The target is a DUF1214 domain-containing protein from Flavobacterium psychroterrae: MDPKSEYVISGKKLDAKYWSITAYDENGFLIKNPINKYSYNLEDVKYEADSISYKINLSGVEKKENWLPINDVKKATLIIRLYLPSEKVRDNLTVETLPTIQKVK

The starting nanobody, numbered sequentially along its chain: QVQLQESGGGLVQPGGSLRLSCAASGSIGEDYYIGWYRQTPGNQRELVATILNPPLLIYADSLKGRFTISRENAENTVYLQMNSLKPEDTAIYYCKYSEVGRSGGEINYWGQGTQVTVSS

In silico complex, binder last:
Amino acid sequence: MDPKSEYVISGKKLDAKYWSITAYDENGFLIKNPINKYSYNLEDVKYEADSISYKINLSGVEKKENWLPINDVKKATLIIRLYLPSEKVRDNLTVETLPTIQKVK
Amino acid sequence: QVQLQESGGGLVQPGGSLRLSCAASGSIGEDYYIGWYRQTPGNQRELVATILNPPLLIYADSLKGRFTISRENAENTVYLQMNSLKPEDTAIYYCKYSEVGRSGGEINYWGQGTQVTVSS
């Protein structure tokens, strides 16, 4: 991902004991930033009005909610980790149940 | 129709490494996942790792960083590098291709599976 661009991760709550989304730089390190925010998980992401959907803002510019900074890197890689996913999640991981990424700028 | 061809399984000693590959061919969509699941006797299949196109990497946390999923550029071949293998990794490993169908339903294809056995 280009750090001067902005992206939105759109997803729905996964039926798992725990999940997280973390961004890494081109060398596999966490992306240093002024708010020390490196990931979002099921406990700290703010959900939409449906209490199921979320949007995470990947940007070098601060955002009001669910901001995940990516400034000062050449490329960013997103990794999702699932702990004890349910049977539905284990067998039915599709584009409808997994997050997607859209470039917005 | 999408066809999946798996390879790279086999017998390995604890602490060893294997590299599985899954080549997808046929009517490949634009937004799809290719990844790996595994199944032990008496248990349901569990996610190991999958990769979205455009790229987003997803791992089951139980792997503890020992496995890495990757994709060759310009090809629909996905690799699973398995390091520091343990007897509990013994399973049939299946490649799965997933995309959203025309009517918004899921389209899924499974490989036939490849056996990985970790034993001394």
């Amino acid at each position: 991902m280009d750090p001067k661009s902005e992206y939105v991760i759109s997803g729905k709550k996964l039926d798992a004991k725990y999940w997280s989304i973390t961004a890494y730089d081109e060398n596999g390190f966490l992306i240093k930033n002024p708010i020390n925010k490196y990931s979002y998980n099921l406990e700290d992401v703010k959900y939409e009005a449906d209490s199921i959907s979320y949007k995470i803002n990947l940007s070098g510019v601060e955002k009001k909610e669910n901001w995940l900074p990516i400034n000062d890197v050449k490329k960013a890689t997103l990794i999702i980790r699932l702990y004890l996913p349910s049977e539905k999640v284990r067998d039915n991981l599709t584009v409808e149940t997994l997050p997607t990424i859209q470039k917005v700028k | 129709q999408v066809q999946l061809q798996e390879s790279g399984g086999g017998l390995v000693q604890p602490g060893g490494s294997l590299r599985l590959s899954c080549a997808a061919s046929g009517s490949i969509g634009e937004d799809y996942y290719i990844g790996w699941y595994r199944q032990t006797p008496g248990n349901q299949r569990e996610l190991v790792a999958t990769i979205l196109n455009p790229p987003l990497l997803i791992y089951a946390d139980s792997l503890k960083g020992r496995f890495t999923i990757s994709r060759e550029n310009a090809e629909n071949t996905v690799y699973l590098q398995m390091n520091s293998l343990k007897p509990e990794d013994t399973a049939i490993y299946y490649c799965k291709y997933s995309e959203v169908g025309r009517s918004g339903g899921e389209i899924n294809y499974w490989g036939q599976g490849t056996q990985v056995t970790v034993s001394s």

All structures and effects on binding here were computed, not measured, and reflect how a structure prediction model judged each interface.

## Candidate 1: position 59

The swap p.Tyr59His was predicted to bind worse than the starting design, the initial reference. In the binder's CDR2, Tyr59 had rested against target Ile79 while its backbone hydrogen-bonded to target Ile80 and Leu82. The histidine version could not be placed reliably, perhaps because a smaller, more polar ring covers Ile79 poorly.

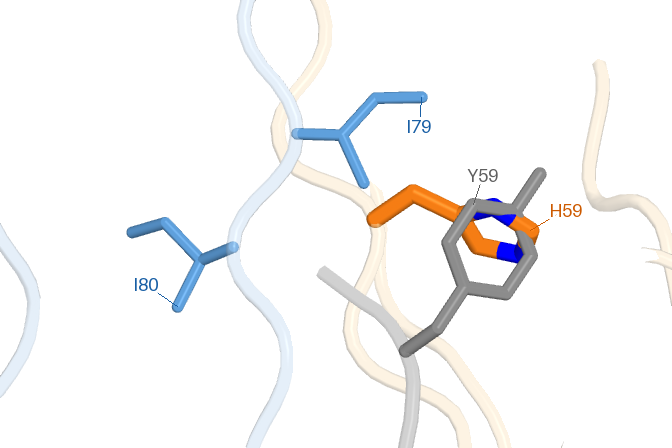
The swap p.Tyr59His laid onto the reference pose near target Ile79 and Ile80, with the old side chain gray, the new one orange and target residues blue. In every panel, a dashed line is a polar contact in that particular model; the text follows the consensus of the predictions, so the two can differ.

## Candidate 2: positions 33, 56 and 58

Together, p.Tyr33Val + p.Leu56Glu + p.Ile58Met were inferior by the score. The binder's Tyr33, in CDR1, had touched target Leu98 and hydrogen-bonded to the Pro99 backbone, while its Leu56 and Ile58 shared a hydrophobic patch around target Ile80. Putting a charge there may have been costly, but the pose was uncertain and no single swap could be blamed.

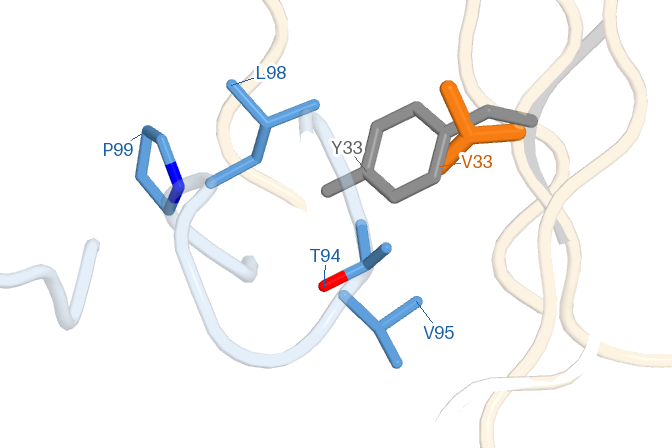
The p.Tyr33Val swap laid onto the reference pose, with target Val95, Leu98 and Pro99.

## Candidate 3: position 33

With p.Tyr33Arg, predicted binding worsened. No dependable pose emerged to show what replaced the tyrosine's contacts. A long, charged side chain plausibly suited the nonpolar surroundings of target Leu98 poorly.

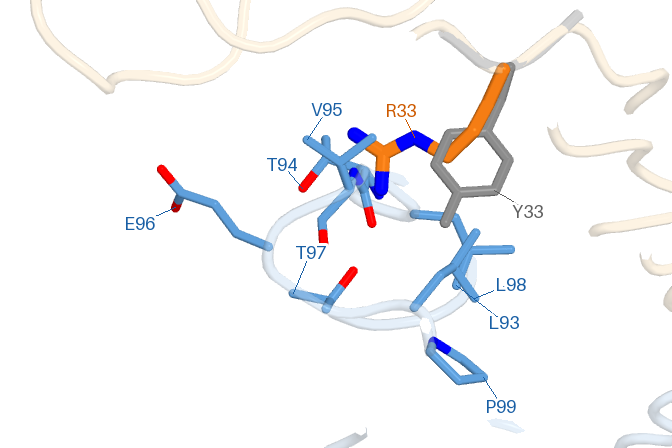
The p.Tyr33Arg swap laid onto the reference pose, along target Leu93 to Pro99.

## Candidate 4: position 58

The swap p.Ile58Val was superior by the score and became the reference. Valine, one carbon smaller, kept the contacts with target Ile80, Leu82 and Leu98. Elsewhere, binder Tyr37 gained a hydrogen bond to the target's Leu93 backbone, and binder Leu52 reached target Thr100. The trim may have let the surfaces settle together.

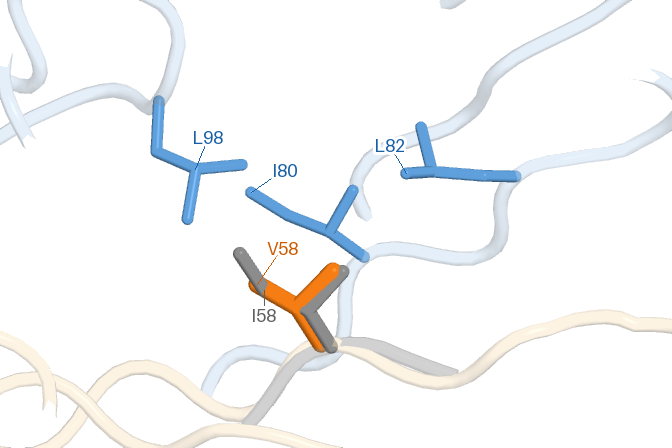
The p.Ile58Val swap among target Ile80, Leu82 and Leu98.

## Candidate 5: position 55

Predicted binding improved with p.Pro55Gly, which was carried forward. The CDR2 proline had made no lasting contact, whereas glycine formed a backbone hydrogen bond with target Leu78. Glycine offers flexibility and the amide hydrogen that proline lacks, which probably helped extend the pairing along the target's strand. Binder Leu52 lost its contact with target Thr100.

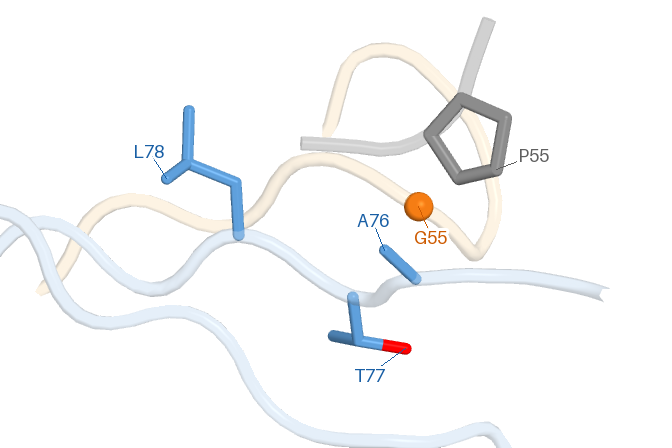
The p.Pro55Gly swap beside target Ala76, Thr77 and Leu78.

## Candidate 6: position 98

The score was about level for p.Ser98Arg, so the reference stayed. In CDR3, serine had only grazed target Val95, while arginine lay against target Glu96 and hydrogen-bonded to its backbone. However, binder Leu47 lost target Leu93 and binder Val100 lost target Val95, possibly cancelling the gain.

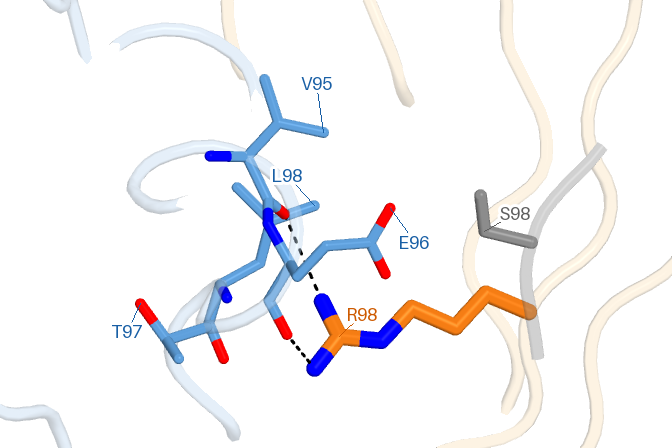
The p.Ser98Arg swap near target Val95 to Leu98.

## Candidate 7: position 59

The candidate with p.Tyr59Ile was predicted to bind far worse. The model could not settle on a pose for it. Isoleucine is hydrophobic and in principle offers the same backbone bonds, so this result and the histidine one suggest that tyrosine's large, flat ring mattered against target Ile79.

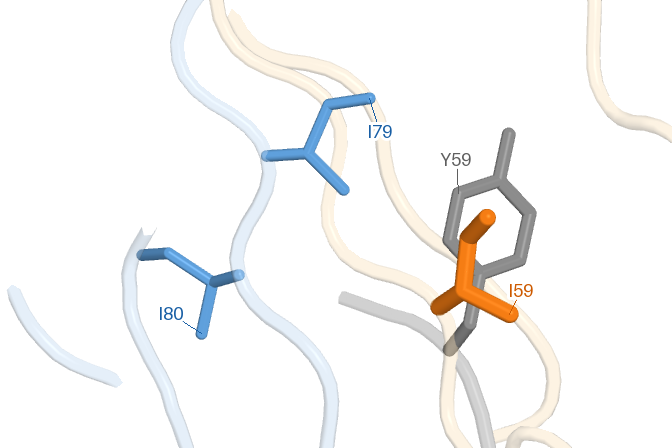
The p.Tyr59Ile swap beside target Ile79 and Ile80.

## Candidate 8: positions 33, 57 and 58

The combination p.Tyr33Ile + p.Leu57Trp + p.Val58Met was far inferior by the score. Binder Leu57 had lain against target Thr77 and Ile79, with backbone bonds to Leu78 and Ile80, and binder Val58 had met target Ile80 and Leu82. Extra bulk may have disrupted this pairing, though the pose was unreliable and the position 33 swap could have contributed.

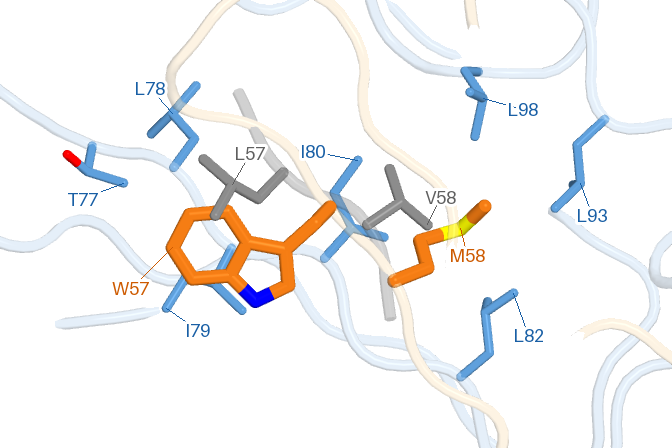
The p.Leu57Trp + p.Val58Met swaps along target Thr77 to Ile80 and Leu82.

## Candidate 9: position 52

For p.Leu52Asn, the prediction was worse binding. The CDR2 leucine had only skimmed target Pro99, and asparagine skimmed Pro99 and Ile101. Binder Pro54 and Ser98 even gained contacts with target Ile101 and Thr94, respectively, so the contacts did not explain the decline.

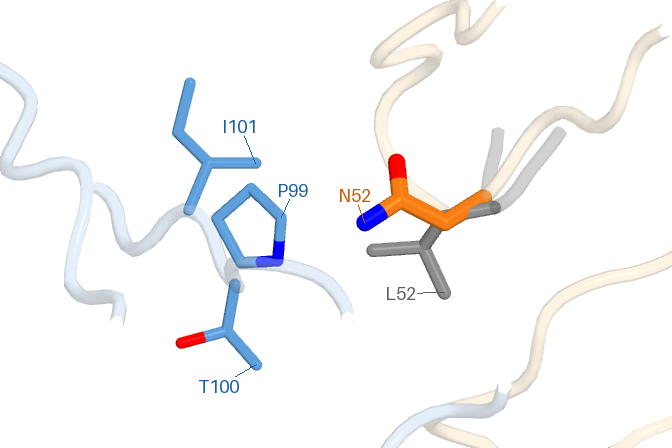
The p.Leu52Asn swap near target Pro99, Thr100 and Ile101.

## Candidate 10: positions 55, 96 and 98

Combining p.Gly55Pro + p.Lys96Asp + p.Ser98Val made predicted binding far worse. The swaps removed the glycine that bonded to target Leu78 and reversed the charge of a CDR3 lysine that had hydrogen-bonded to target Asn92. No trustworthy pose remained. Earlier designs had docked with proline at 55, so it was probably not the sole cause.

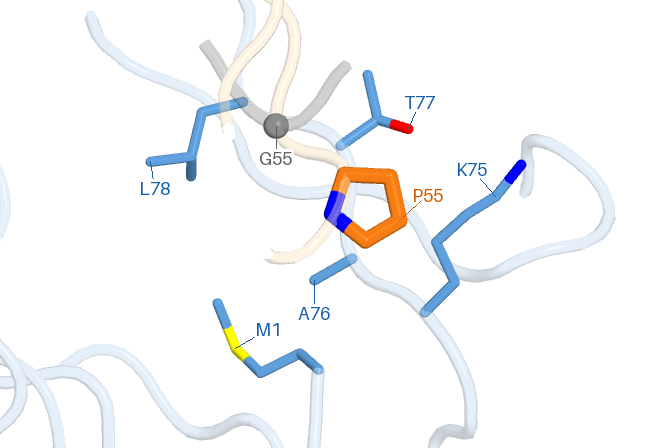
The p.Gly55Pro swap near target Lys75 to Leu78.

## Candidate 11: position 99

The swap p.Glu99Ile left the score essentially unchanged and was not kept. Both side chains merely brushed target Val95, suggesting that this CDR3 position was too peripheral for its chemistry to matter much.

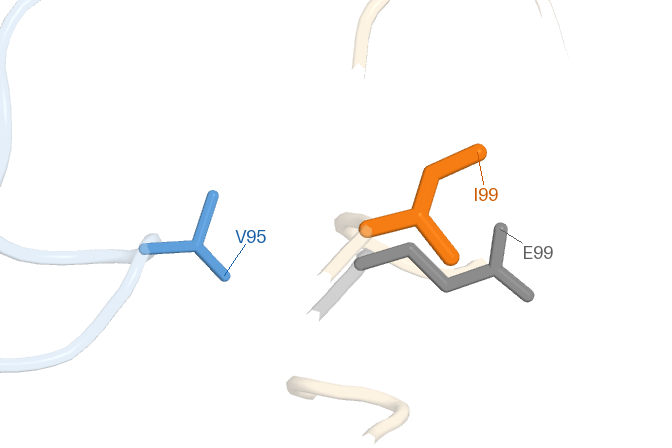
The p.Glu99Ile swap near target Val95.

## Candidate 12: position 33

On its own, p.Tyr33Val was predicted to bind far better, and it became the reference. The tyrosine's contacts with target Val95, Leu98 and Pro99 gave way to a valine contact with Thr94. Binder Asp31 now met target Val95, which binder Val100 released. Binder Thr50 reached target Leu93, and the backbone of binder Arg45 hydrogen-bonded to target Arg90.

Removing bulk apparently let the binder reseat against this loop, an opening that arginine would not have provided. Valine had also appeared in candidate 2, where the accompanying swaps or the older background may have masked its benefit.

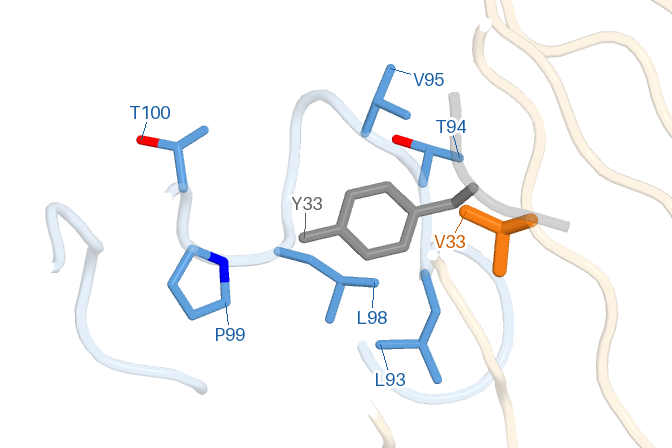
The p.Tyr33Val swap with target Leu93, Thr94, Val95 and Leu98.

## Candidate 13: positions 56, 57 and 100

By the score, p.Leu56Glu + p.Leu57Trp + p.Val100Leu was far inferior. Binder Leu56 had nestled against target Leu78, Ile80 and Leu98, next to the strand-pairing Leu57, while binder Val100 had touched target Thr94 and Glu96. The new pose was uncertain. Charge at 56 and bulk at 57 were again plausible culprits, but neither was tested alone.

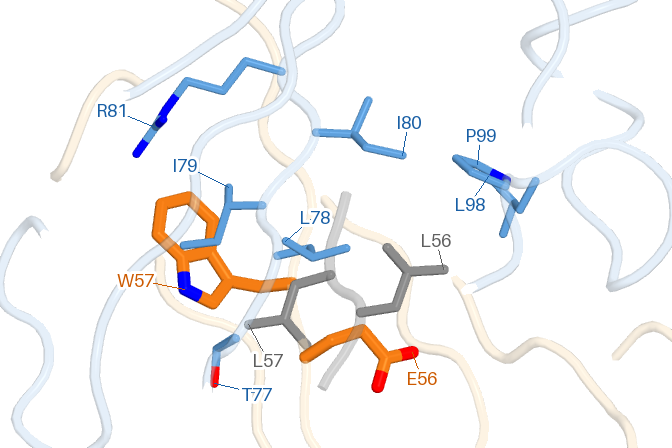
The p.Leu56Glu + p.Leu57Trp swaps laid onto the reference pose, near target Thr77 to Arg81.

## Candidate 14: position 98

Predicted binding held roughly steady with p.Ser98Asn, and the reference remained. Serine had hardly reached target Leu93 and Thr94, whereas asparagine hydrogen-bonded to the target backbone at Asp91 and Leu93. Losses may have offset this: binder Leu56 traded target Leu78 and Ile80 for Pro99, and binder Glu106 left target Thr94.

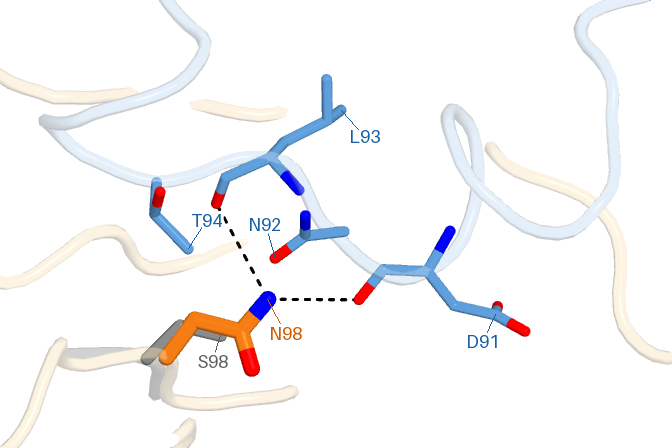
The p.Ser98Asn swap beside target Asp91 to Thr94.

## Candidate 15: position 56

The swap p.Leu56Ile was neither superior nor inferior by the score, and was set aside. Leucine's contacts with target Leu78, Ile80 and Leu98 became glancing ones with Leu78, Ile80 and Pro99. A close fit here seemed dispensable, at least with a hydrophobic replacement.

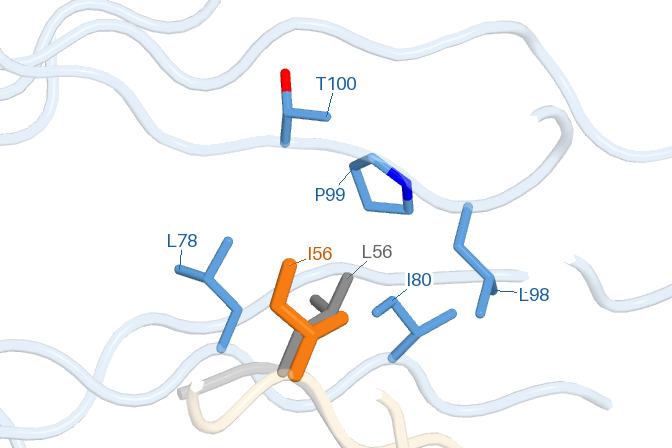
The p.Leu56Ile swap near target Leu78, Ile80, Leu98 and Pro99.

## Candidate 16: positions 50, 98 and 106

The trio p.Thr50Ser + p.Ser98Asn + p.Glu106Val was predicted to bind better and became the reference. Binder Asn98 again bonded to the target backbone at Asp91 and Leu93. In CDR3, Val106 kept the glutamate's contact with target Thr94 but not Asn92, and removed a charge that in the starting design had sat near target Glu96. The binder's smaller Ser50 eased away from target Leu93, which binder Val58 gained and Leu47 lost. Binder Leu56 also lost target Ile80.

Asparagine alone had made little difference, so the gain probably needed at least one of the other swaps.

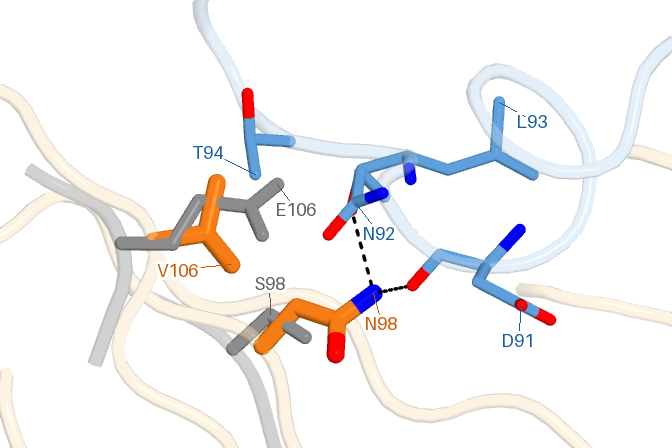
The p.Ser98Asn + p.Glu106Val swaps beside target Asp91 to Thr94.

## What the predictions favor

The best design carried p.Tyr33Val + p.Thr50Ser + p.Pro55Gly + p.Ile58Val + p.Ser98Asn + p.Glu106Val. It had a confidently modelled interface and was predicted to bind far better than the start.

Its sequence: QVQLQESGGGLVQPGGSLRLSCAASGSIGEDYVIGWYRQTPGNQRELVASILNPGLLVYADSLKGRFTISRENAENTVYLQMNSLKPEDTAIYYCKYNEVGRSGGVINYWGQGTQVTVSS

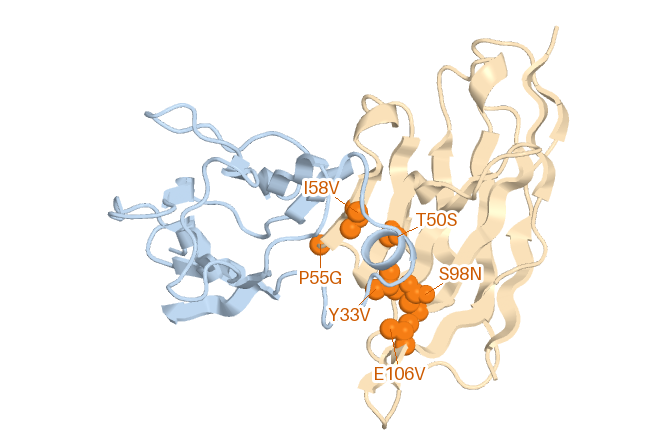
The final complex, with the target pale blue, the binder pale orange and side chains that differ from the start as orange spheres.

The predictions favor a binder that pairs its backbone with the target's strand at Leu78, Ile80 and Leu82, here through binder positions 55, 57, 59 and 61. That stretch did best with glycine at 55, a hydrophobic residue at 56, leucine at 57, a compact valine at 58 and tyrosine at 59.

Against the target's Asp91 to Glu96 segment, they favor a small hydrophobic side chain at binder position 33. The best design added valines at 100 and 106, serine at 50, and Lys96 and Asn98 to hydrogen-bond with the target backbone. Its framework residues Tyr37, Gln44 and Arg45 held the target helix at Arg90, with Gln44 also bonding to Glu87.

In the binder, the predictions argue against histidine or isoleucine at 59, tyrosine or arginine at 33, proline at 55 and asparagine at 52. Negative charge at 56 or 96 and larger side chains at 57 and 58 also look best avoided, though much of that evidence came from combined swaps.